# Reshaping antibody loops against a B30.2/SPRY domain

The surface this antibody covered, on a B30.2/SPRY domain-containing protein from Percomorphaceae fish, was a patchwork of loops and strand edges, with acidic side chains in one area and aromatic ones in another.

Target: KGCFPCHCHLRTRAGFLRYSRDITLDPNTANTNLVLSEGDRKVTLVRQHHSYPDHPDRFSYCSEILARESLTGRCYWEVETTGRGFSIAVSYKSISRAGSESGFGQNDKSWALEYYDNSYKFMCNDIQTPVSGPWSSRIGVYLDHSAGILSFYSVSETMTLLHTVQTTFTEPLYAGLWIYYDGDTAEICKLK

Starting Fv: VH: QVQLQQSGAELVKPGASVKLSCTPSGFTFTSYYIQWVKQRPEQGLEWIGRIKISNGNAKYDPKFQGKATITADTSSNTAYLQLSSLTSEDTAVYYCASEVTDETKNPDVWYWGQGTTVTVSS VL: DIEMTQSPSSLGVSVGEKVTMSCKSSQNEDIPMYPHDPVAWYQQKPGQSPKLLIYWASNRYSGVPDRFTGTGSGTDFTLTISSVKAEDLAVYYCQQSPLQPYTFGAGTKLELK

Co-folded model of the target and the binder:
């Protein structure tokens, strides 16, 4: 299938935490229905437009946001979610900000784990791959940019691999979040 | 200006298959979806499915699974709708549609082709 | 599936009359939130393809006369024609997006008395 087997030495959360990164969300990219909190680490979808300055990097169609930091080398981060629907992604900065092409996983510039309708799917270029695995409010993401490896984990008392993909990344990558339902949240966790 | 040119009317027999075409012009084909819609005589509009032209990925309303096959040829910028095992229920006008690109920046807002009439008669 | 319920199914009018037609959506139960109401209104005259009138519930498409106004949010949407002209005789459809399958209302047919 093109998936690369997970590295055996990365089987515990402690092993992944070696590659943790401080990641903050970029308010200049936030759709106007997204409100940031917790030091630009948490985003909440709201019905009222939030007042933001105009910016060419702002998502105008989907309720999406990108992080500020490019992801280089080997990176690990965790996202804590509340609610019923979201996508957790990596994306090139060159992704369209408007129209249907701007959705994470809808294009060839982004790769996303979607949770929707009580199931996980992996999304890239409008192609859905069903994903089996235990639900958790906390999802771990591992990226090895040069090796072209991206993996998603359900994080609870244990870490369970949800999906891994092997591809070639040709541009710097950024963490991305897409929130589907009013009142739902996603937060990039502080890791120690 | 967006233009969607659809193939000509078809008169076909029950049990046969037909393949309809839709060729958009006036915008780049690689960034958009082509939608297909059925309208029976004196009835409303039914979405059949759509294709992402750049990778050939098609999705369908469950009611048309097995009846409709949507494909595309990126070298000719043409999308196709194939209908199989035709019955009188397939007699309809079939439209293709694409997002409006210039004004709204909303890919779910559609500009429509002229329609192709398919008549299934014994 | 998202269902779009249009009413009335037909409406007899006189030239110059104000008319209002309704479209109700079941979208709140299972639709991901987008930054704008994803409802469009189309006009279809006999023998013609549908033509876009209103997008995002209330935005008039280019070249559409000012007499056409879309309003509404959430699940309830309305198309109003402030002063009907003979050329407005058509069937009017609402459509929800962005969720697939894309759903059309059954239509409201506007006829002269």
């Amino acid at each position: 299938k093109g998936c690369f087997p997970c590295h055996c030495h990365l089987r515990t959360r402690a092993g992944f935490l070696r590659y943790s990164r401080d990641i903050t969300l970029d308010p200049n990219t936030a759709n106007t229905n997204l409100v940031l909190s917790e030091g630009d680490r948490k985003v909440t979808l709201v019905r009222q437009h939030h007042s933001y300055p105009d910016h060419p990097d702002r998502f105008s169609y989907c309720s999406e946001i990108l992080a500020r930091e490019s992801l280089t080398g080997r990176c690990y981060w965790e996202v804590e979610t509340t609610g019923r629907g979201f996508s957790i992604a990596v994306s090139y900065k060159s992704i369209s900000r408007a129209g249907s092409e701007s959705g994470f996983g809808q294009n060839d510039k982004s790769w996303a784990l979607e949770y929707y309708d009580n199931s996980y799917k992996f999304m890239c270029n409008d192609i859905q791959t069903p994903v089996s695995g235990p639900w958790s409010s906390r999802i771990g993401v591992y990226l090895d940019h040069s090796a072209g490896i991206l993996s998603f984990y359900s994080v609870s008392e244990t870490m369970t691999l949800l999906h891994t993909v092997q591809t070639t990344f040709t541009e710097p990558l950024y963490a991305g979040l897409w929130i589907y339902y009013d009142g739902d949240t996603a937060e990039i966790c502080k890791l120690k | 200006q967006v233009q969607l040119q659809q193939s000509g009317a078809e008169l076909v027999k029950p049990g046969a298959s037909v393949k309809l075409s839709c060729t958009p012009s006036g915008f780049t084909f690689t960034s958009y979806y082509i939608q297909w819609v059925k309208q029976r005589p004196e009835q409303g509009l039914e979405w059949i499915g759509r294709i992402k032209i750049s990778n050939g990925n098609a999705k369908y309303d469950p009611k048309f699974q097995g009846k409709a096959t949507i494909t595309a040829d990126t070298s000719s910028n043409t999308a196709y709708l194939q209908l199989s095992s035709l019955t009188s229920e397939d007699t309809a006008v079939y439209y293709c549609a694409s997002e409006v690109t210039d004004e709204t920046k909303n890919p779910d807002v559609w500009y429509w082709g002229q329609g192709t009439t398919v008549t299934v008669s014994s | 599936d998202i269902e779009m319920t249009q009413s009335p199914s037909s409406l007899g009018v006189s030239v110059g009359e104000k008319v209002t037609m309704s479209c109700k959506s079941s979208q709140n139960e299972d639709i991901p939130m987008y930054p704008h109401d994803p409802v469009a209104w189309y006009q279809q005259k006999p023998g013609q393809s549908p033509k876009l009138l209103i997008y995002w519930a209330s935005n008039r498409y280019s070249g559409v006369p000012d007499r056409f106004t879309g309003t509404g949010s959430g699940t309830d949407f309305t198309l109003t024609i402030s002063s009907v002209k003979a050329e407005d005789l058509a069937v009017y459809y609402c459509q929800q997006s962005p969720l697939q399958p894309y759903t059309f209302g059954a239509g409201t047919k506007l006829e002269l008395k």

All structures and binding outcomes here came from computation, and none was measured. H: and L: mark the heavy and light chains, each numbered sequentially; target residues have no prefix. Each variant was built on and compared with the parent, the best design up to that point.

## L:D30->W and L:M33->Q

In CDR-L1, L:D30 grazed Y181, while L:M33 lay against L45 and R47 and formed a backbone hydrogen bond with Y180. The pair was predicted to be severely damaging. The variant could not be placed reliably on the target, leaving the cause unclear.

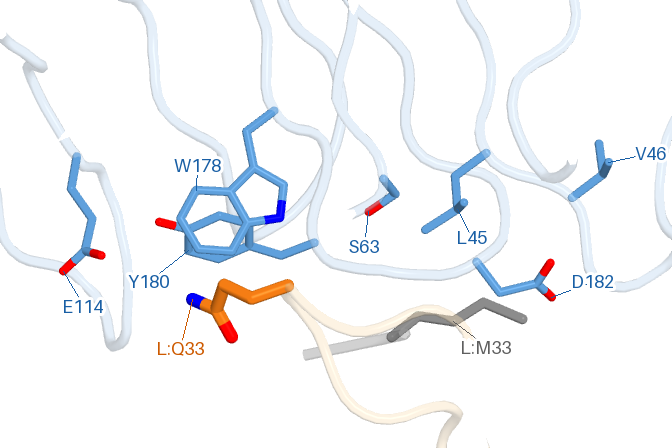
L:M33->Q, overlaid on the parent's pose near L45, W178 and Y180, with the old side chain gray, the new one orange and target residues blue. The close-ups each come from a single predicted structure, whose polar contacts are dashed; the text counts only contacts that most of the models share.

## H:P107->Y and L:P35->A

H:P107, in CDR-H3, touched Y61, G99 and S100; L:P35, in CDR-L1, touched N31, N33, Y61 and C62. Replacing both was predicted to be advantageous, and this variant became the parent. H:Y107 only brushed Y61, L:A35 met S63, and H:D108 traded its hydrogen bond to Y61 for one to the S100 backbone. Removing rigid prolines may have let the loops settle, though neither swap could be credited alone.

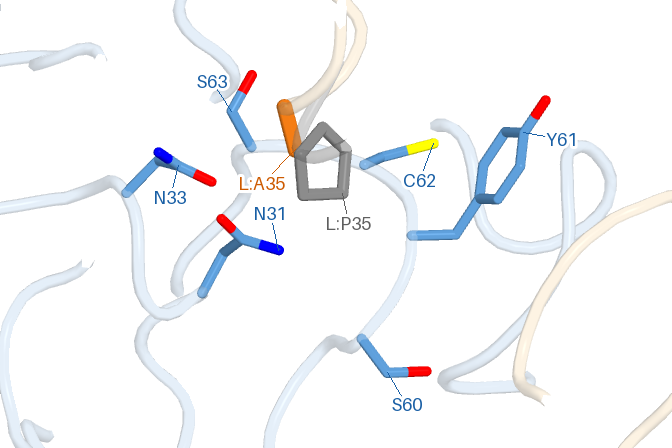
L:P35->A beside N31, N33, Y61, C62 and S63.

## H:K59->Y and L:M33->W

H:K59, in CDR-H2, held D126 through a salt bridge and a hydrogen bond to its backbone; L:M33 still rested on L45 and R47. The prediction for these swaps was damaging. L:W33 kept methionine's contacts, but H:Y59 left D126 and merely skimmed Q128, making the lost charge pair the likelier cause.

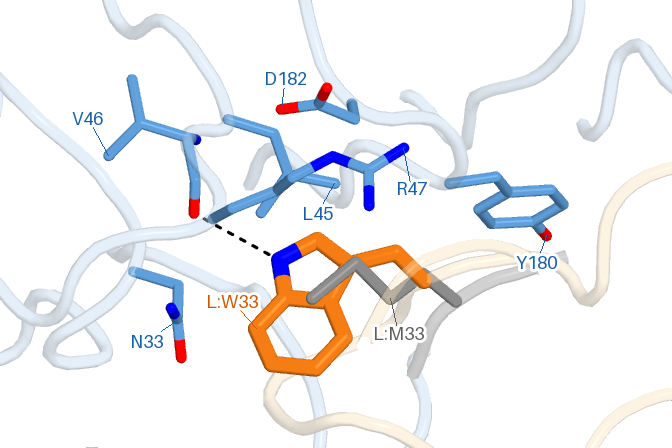
L:M33->W near L45, R47 and Y180.

## L:M33->R

This swap put a charge where methionine met L45 and R47. It was predicted to be tolerated, without gain, so the parent stayed. Arginine lay along Y180 instead and kept the backbone bond to it, suggesting that methionine's particular side-chain contacts were replaceable.

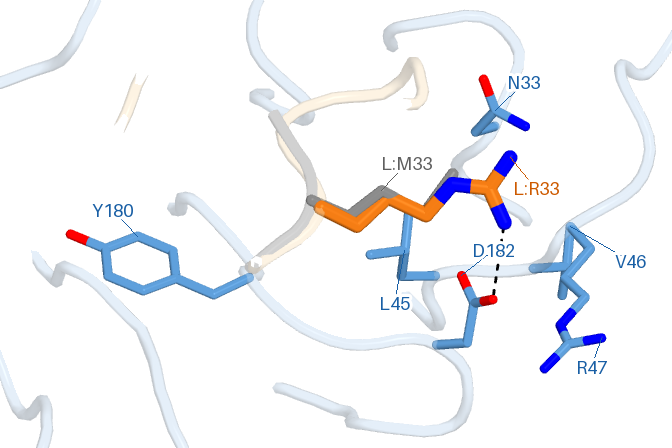
L:M33->R near L45, R47 and Y180.

## H:K52->V and L:Y34->F

H:K52, in CDR-H2, paired with E101, bonded to the Q106 backbone and touched D126. L:Y34 leaned on W178. Together the swaps were predicted to be highly damaging, and no dependable pose emerged. Losing a positive charge among acids seemed a larger change than losing a hydroxyl, but the two were not separated.

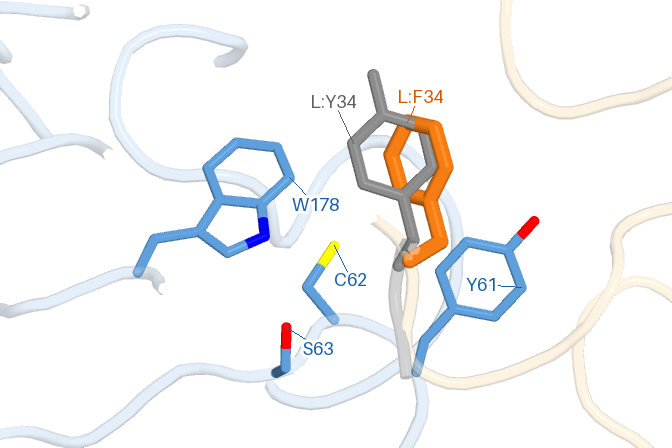
L:Y34->F beside Y61, C62 and W178.

## L:P32->I

This CDR-L1 proline rested against Y181. Isoleucine was predicted to be advantageous and was carried forward. It reached L45, R47 and D182 and made a backbone hydrogen bond with Y180. Unlike proline, isoleucine has a backbone NH to donate, so the gain plausibly combined main-chain pairing with broader nonpolar contact.

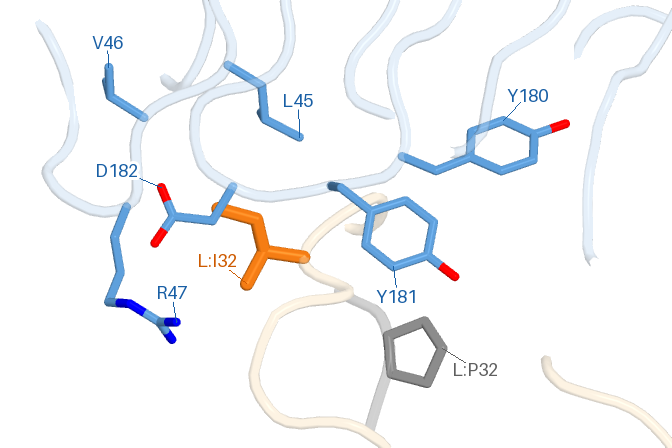
L:P32->I near L45, R47, Y180 and Y181, with the old binder overlaid on the new pose.

## L:Y34->D

By now the L:Y34 ring contacted Y61, C62 and W178. Severe damage was predicted for aspartate, which retained only Y61; heavy-chain hydrogen bonds to S96, S100 and E101 also vanished. A short, charged side chain was probably a poor filler for this aromatic niche.

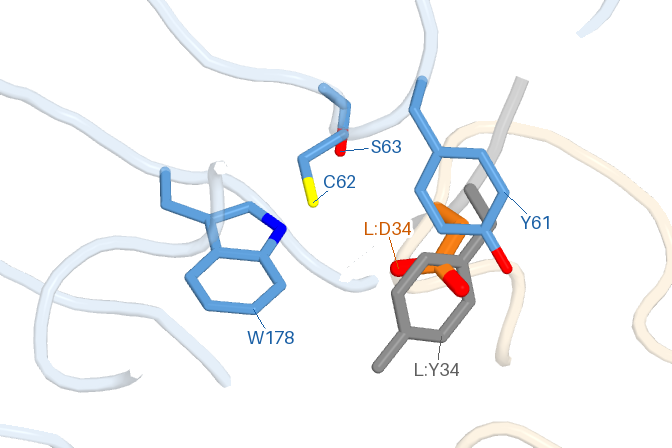
L:Y34->D beside Y61, C62 and W178.

## H:T101->D and H:E103->H

In CDR-H3, H:T101 touched A98 and G99, and H:E103 hydrogen-bonded to S96. The swaps were predicted to be neutral and were not kept. Neither new residue held a lasting contact, though H:Y107 reached G99 and H:D108 bonded to Y61. The loop's contacts appeared exchangeable.

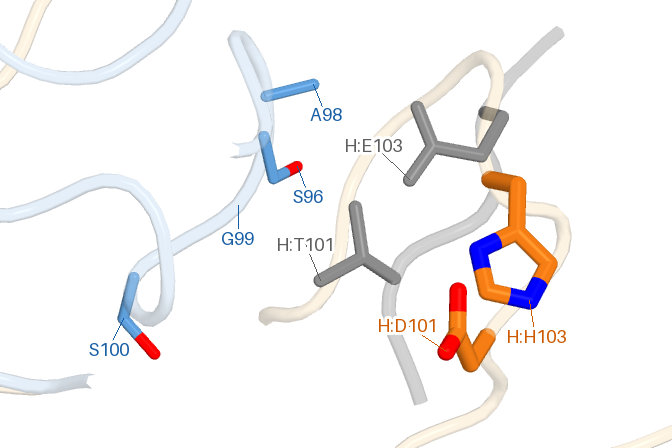
H:T101->D and H:E103->H near S96, A98 and G99.

## H:E103->S and L:D30->N

H:E103 still bonded to S96. L:D30 formed a salt bridge with R84 and a backbone bond with D182, whose like charge sat close by. This variant was predicted to be tolerated, leaving the parent in place. H:S103 disengaged, and L:N30 kept just the backbone bond. Neutralizing L:D30 may have removed attraction and repulsion in similar measure.

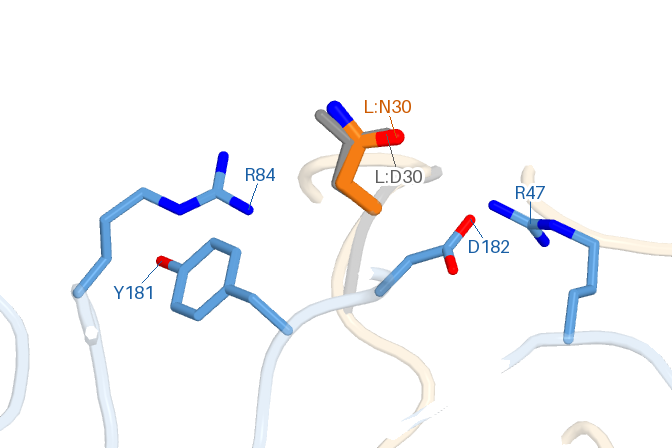
L:D30->N near R47, R84 and D182.

## H:Y33->W and H:R50->I

H:Y33, in CDR-H1, bonded to E101 and touched D126; H:R50, in CDR-H2, formed a salt bridge with D126. The predicted effect was neutral, and the parent stood. Tryptophan made only glancing contact and isoleucine none that persisted, while H:Y107 gained A98 and G99. The H:R50 bridge seemed dispensable, perhaps because H:K59 also served D126.

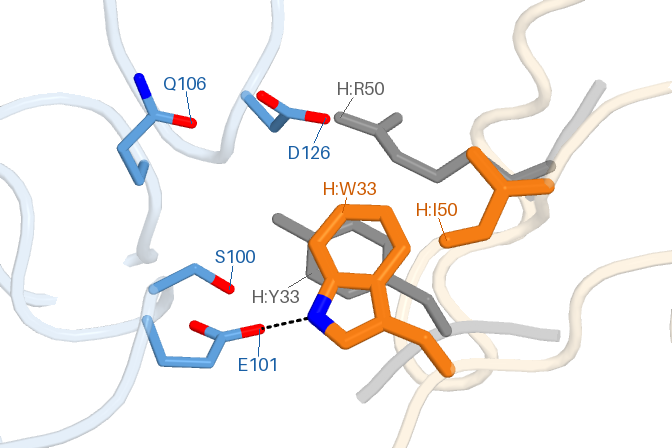
H:Y33->W and H:R50->I near S100, E101 and D126.

## H:R50->K

Here the arginine paired with D126 gave way to another basic residue. Lysine was predicted to be damaging. The salt bridge survived, but H:Y33 switched its hydrogen bond from E101 to D126, H:Y32 left E101, and H:E99 lost S100. The cost may have come from these rearranged neighbors.

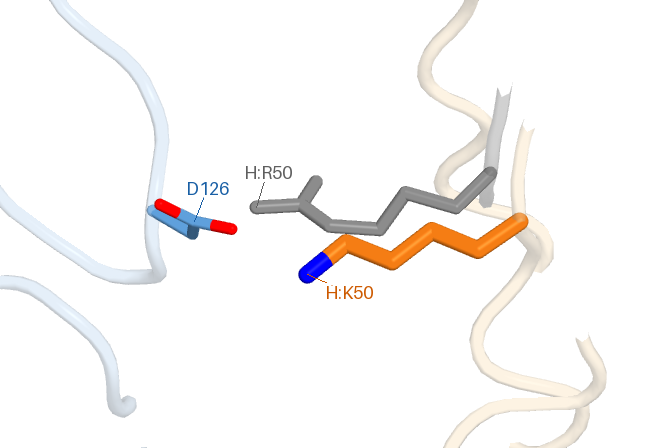
H:R50->K beside D126.

## L:I31->L and L:P38->L

In CDR-L1, L:I31 sat against Y116 and Y181, while L:P38 hardly reached Y61. The two leucines were predicted to be advantageous and joined the parent. L:L31 lay against Y180 and Y181, and L:L38 made fuller contact with Y61. Better nonpolar fit to these rings was a likely reason, though each swap's share was unknown.

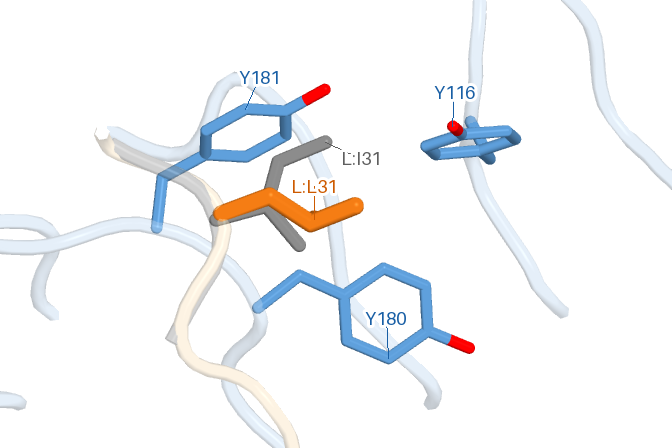
L:I31->L among Y116, Y180 and Y181.

## L:I32->V and L:L38->F

L:I32 spanned L45, R47 and D182, and L:L38 rested on Y61. This combination was predicted to be damaging. Valine kept R47 and the Y180 backbone bond but lost L45 and D182, while phenylalanine still met Y61. Valine's shorter reach may have been responsible, although the added ring could also have contributed.

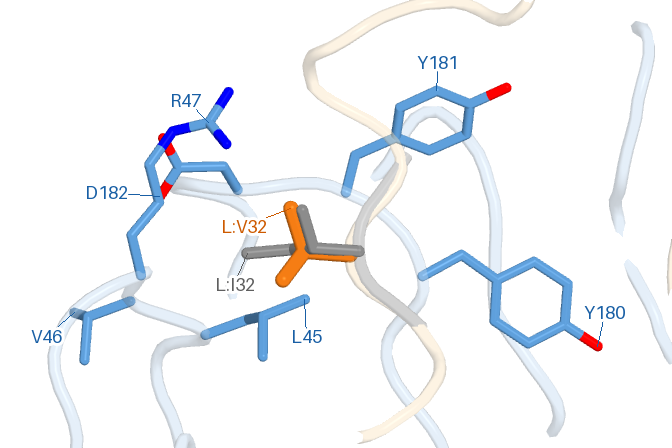
L:I32->V near L45, R47, Y180 and D182.

## L:L31->W and L:Y34->K

L:L31 lay on Y180 and Y181, and L:Y34 on Y61, C62 and W178. Swapping both was predicted to be severely damaging. Tryptophan only grazed R47 and Y180, lysine lost W178, and the backbone bonds from L:D30 to D182, L:I32 to Y180 and L:M33 to S63 disappeared. Added bulk, the missing ring or both probably unseated the loop.

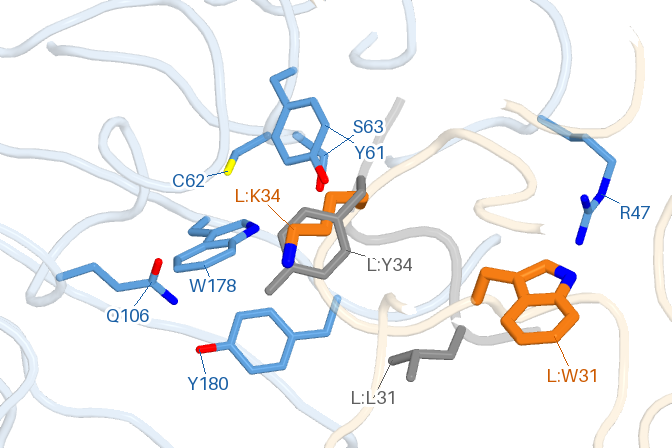
L:Y34->K and L:L31->W near R47, Y61, W178 and Y180.

## H:R50->V and L:D30->E

H:R50 paired with D126, and L:D30 now with both R47 and R84, still close to D182. These swaps were predicted to be tolerated and were not adopted. Valine lost D126, while glutamate kept R84 and the D182 backbone bond. Once more, the H:R50 charge appeared optional.

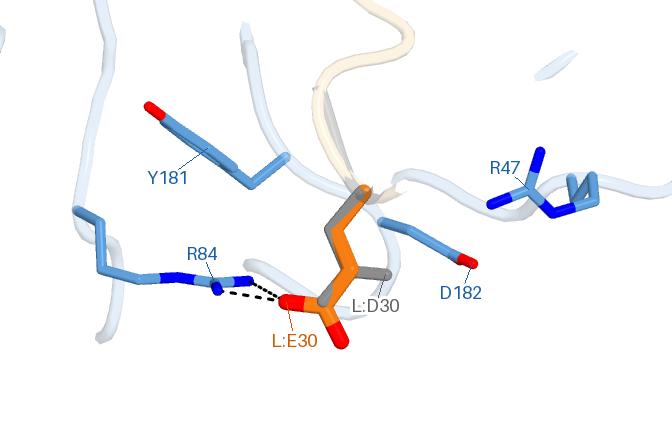
L:D30->E near R47, R84 and D182.

## H:R50->A and L:L31->A

These swaps trimmed the arginine facing D126 and the leucine against Y180 and Y181. They were predicted to be damaging. H:A50 held no contact, L:A31 kept only Y181, and H:D108 lost G99 and its bond to the S100 backbone. Since other variants had tolerated losing the H:R50 bridge, reduced bulk at either position was the more plausible cause.

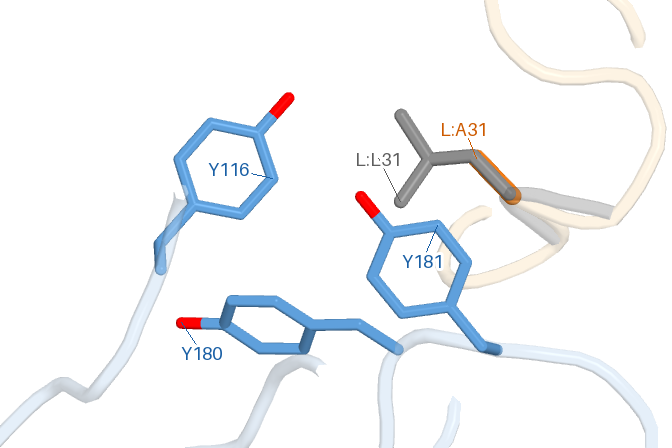
L:L31->A among Y116, Y180 and Y181.

## What the target wants

The best design carried H:P107->Y, L:I31->L, L:P32->I, L:P35->A and L:P38->L. It was predicted to bind far better than the starting Fv, with a confidently modelled interface.

Final Fv: VH: QVQLQQSGAELVKPGASVKLSCTPSGFTFTSYYIQWVKQRPEQGLEWIGRIKISNGNAKYDPKFQGKATITADTSSNTAYLQLSSLTSEDTAVYYCASEVTDETKNYDVWYWGQGTTVTVSS VL: DIEMTQSPSSLGVSVGEKVTMSCKSSQNEDLIMYAHDLVAWYQQKPGQSPKLLIYWASNRYSGVPDRFTGTGSGTDFTLTISSVKAEDLAVYYCQQSPLQPYTFGAGTKLELK

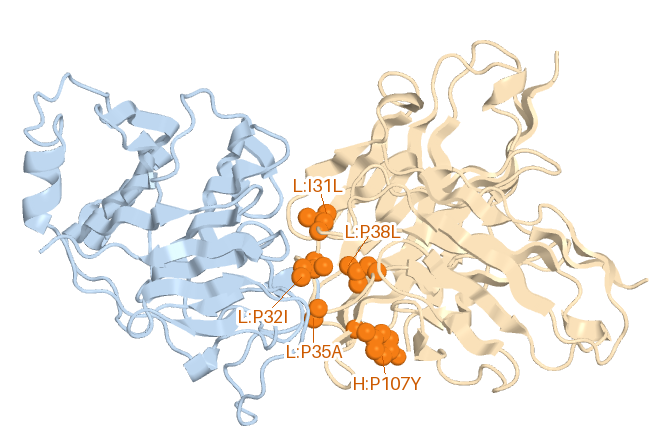
The final complex, with the target pale blue, the binder pale orange and the side chains changed from the start as orange spheres.

The predictions favored a CDR-L1 whose backbone paired with Y61, S63, Y180 and D182. Its preferred side chains were leucine at L:31 against Y180 and Y181, isoleucine at L:32 reaching L45 and R47, tyrosine at L:34 between Y61 and W178, and alanine at L:35 and leucine at L:38 beside Y61. On the heavy chain, they favored keeping lysines at H:52 and H:59 facing E101 and D126, although both were changed only alongside other swaps.

There was latitude at L:30, L:33, H:101 and H:103, and H:50 accepted branched nonpolar residues in paired swaps. The predictions argued against a charge at L:34, lysine at H:50 and proline at L:32. Less certainly, they disfavored shrinking L:31 or L:32 and placing tryptophan at L:30 or L:31.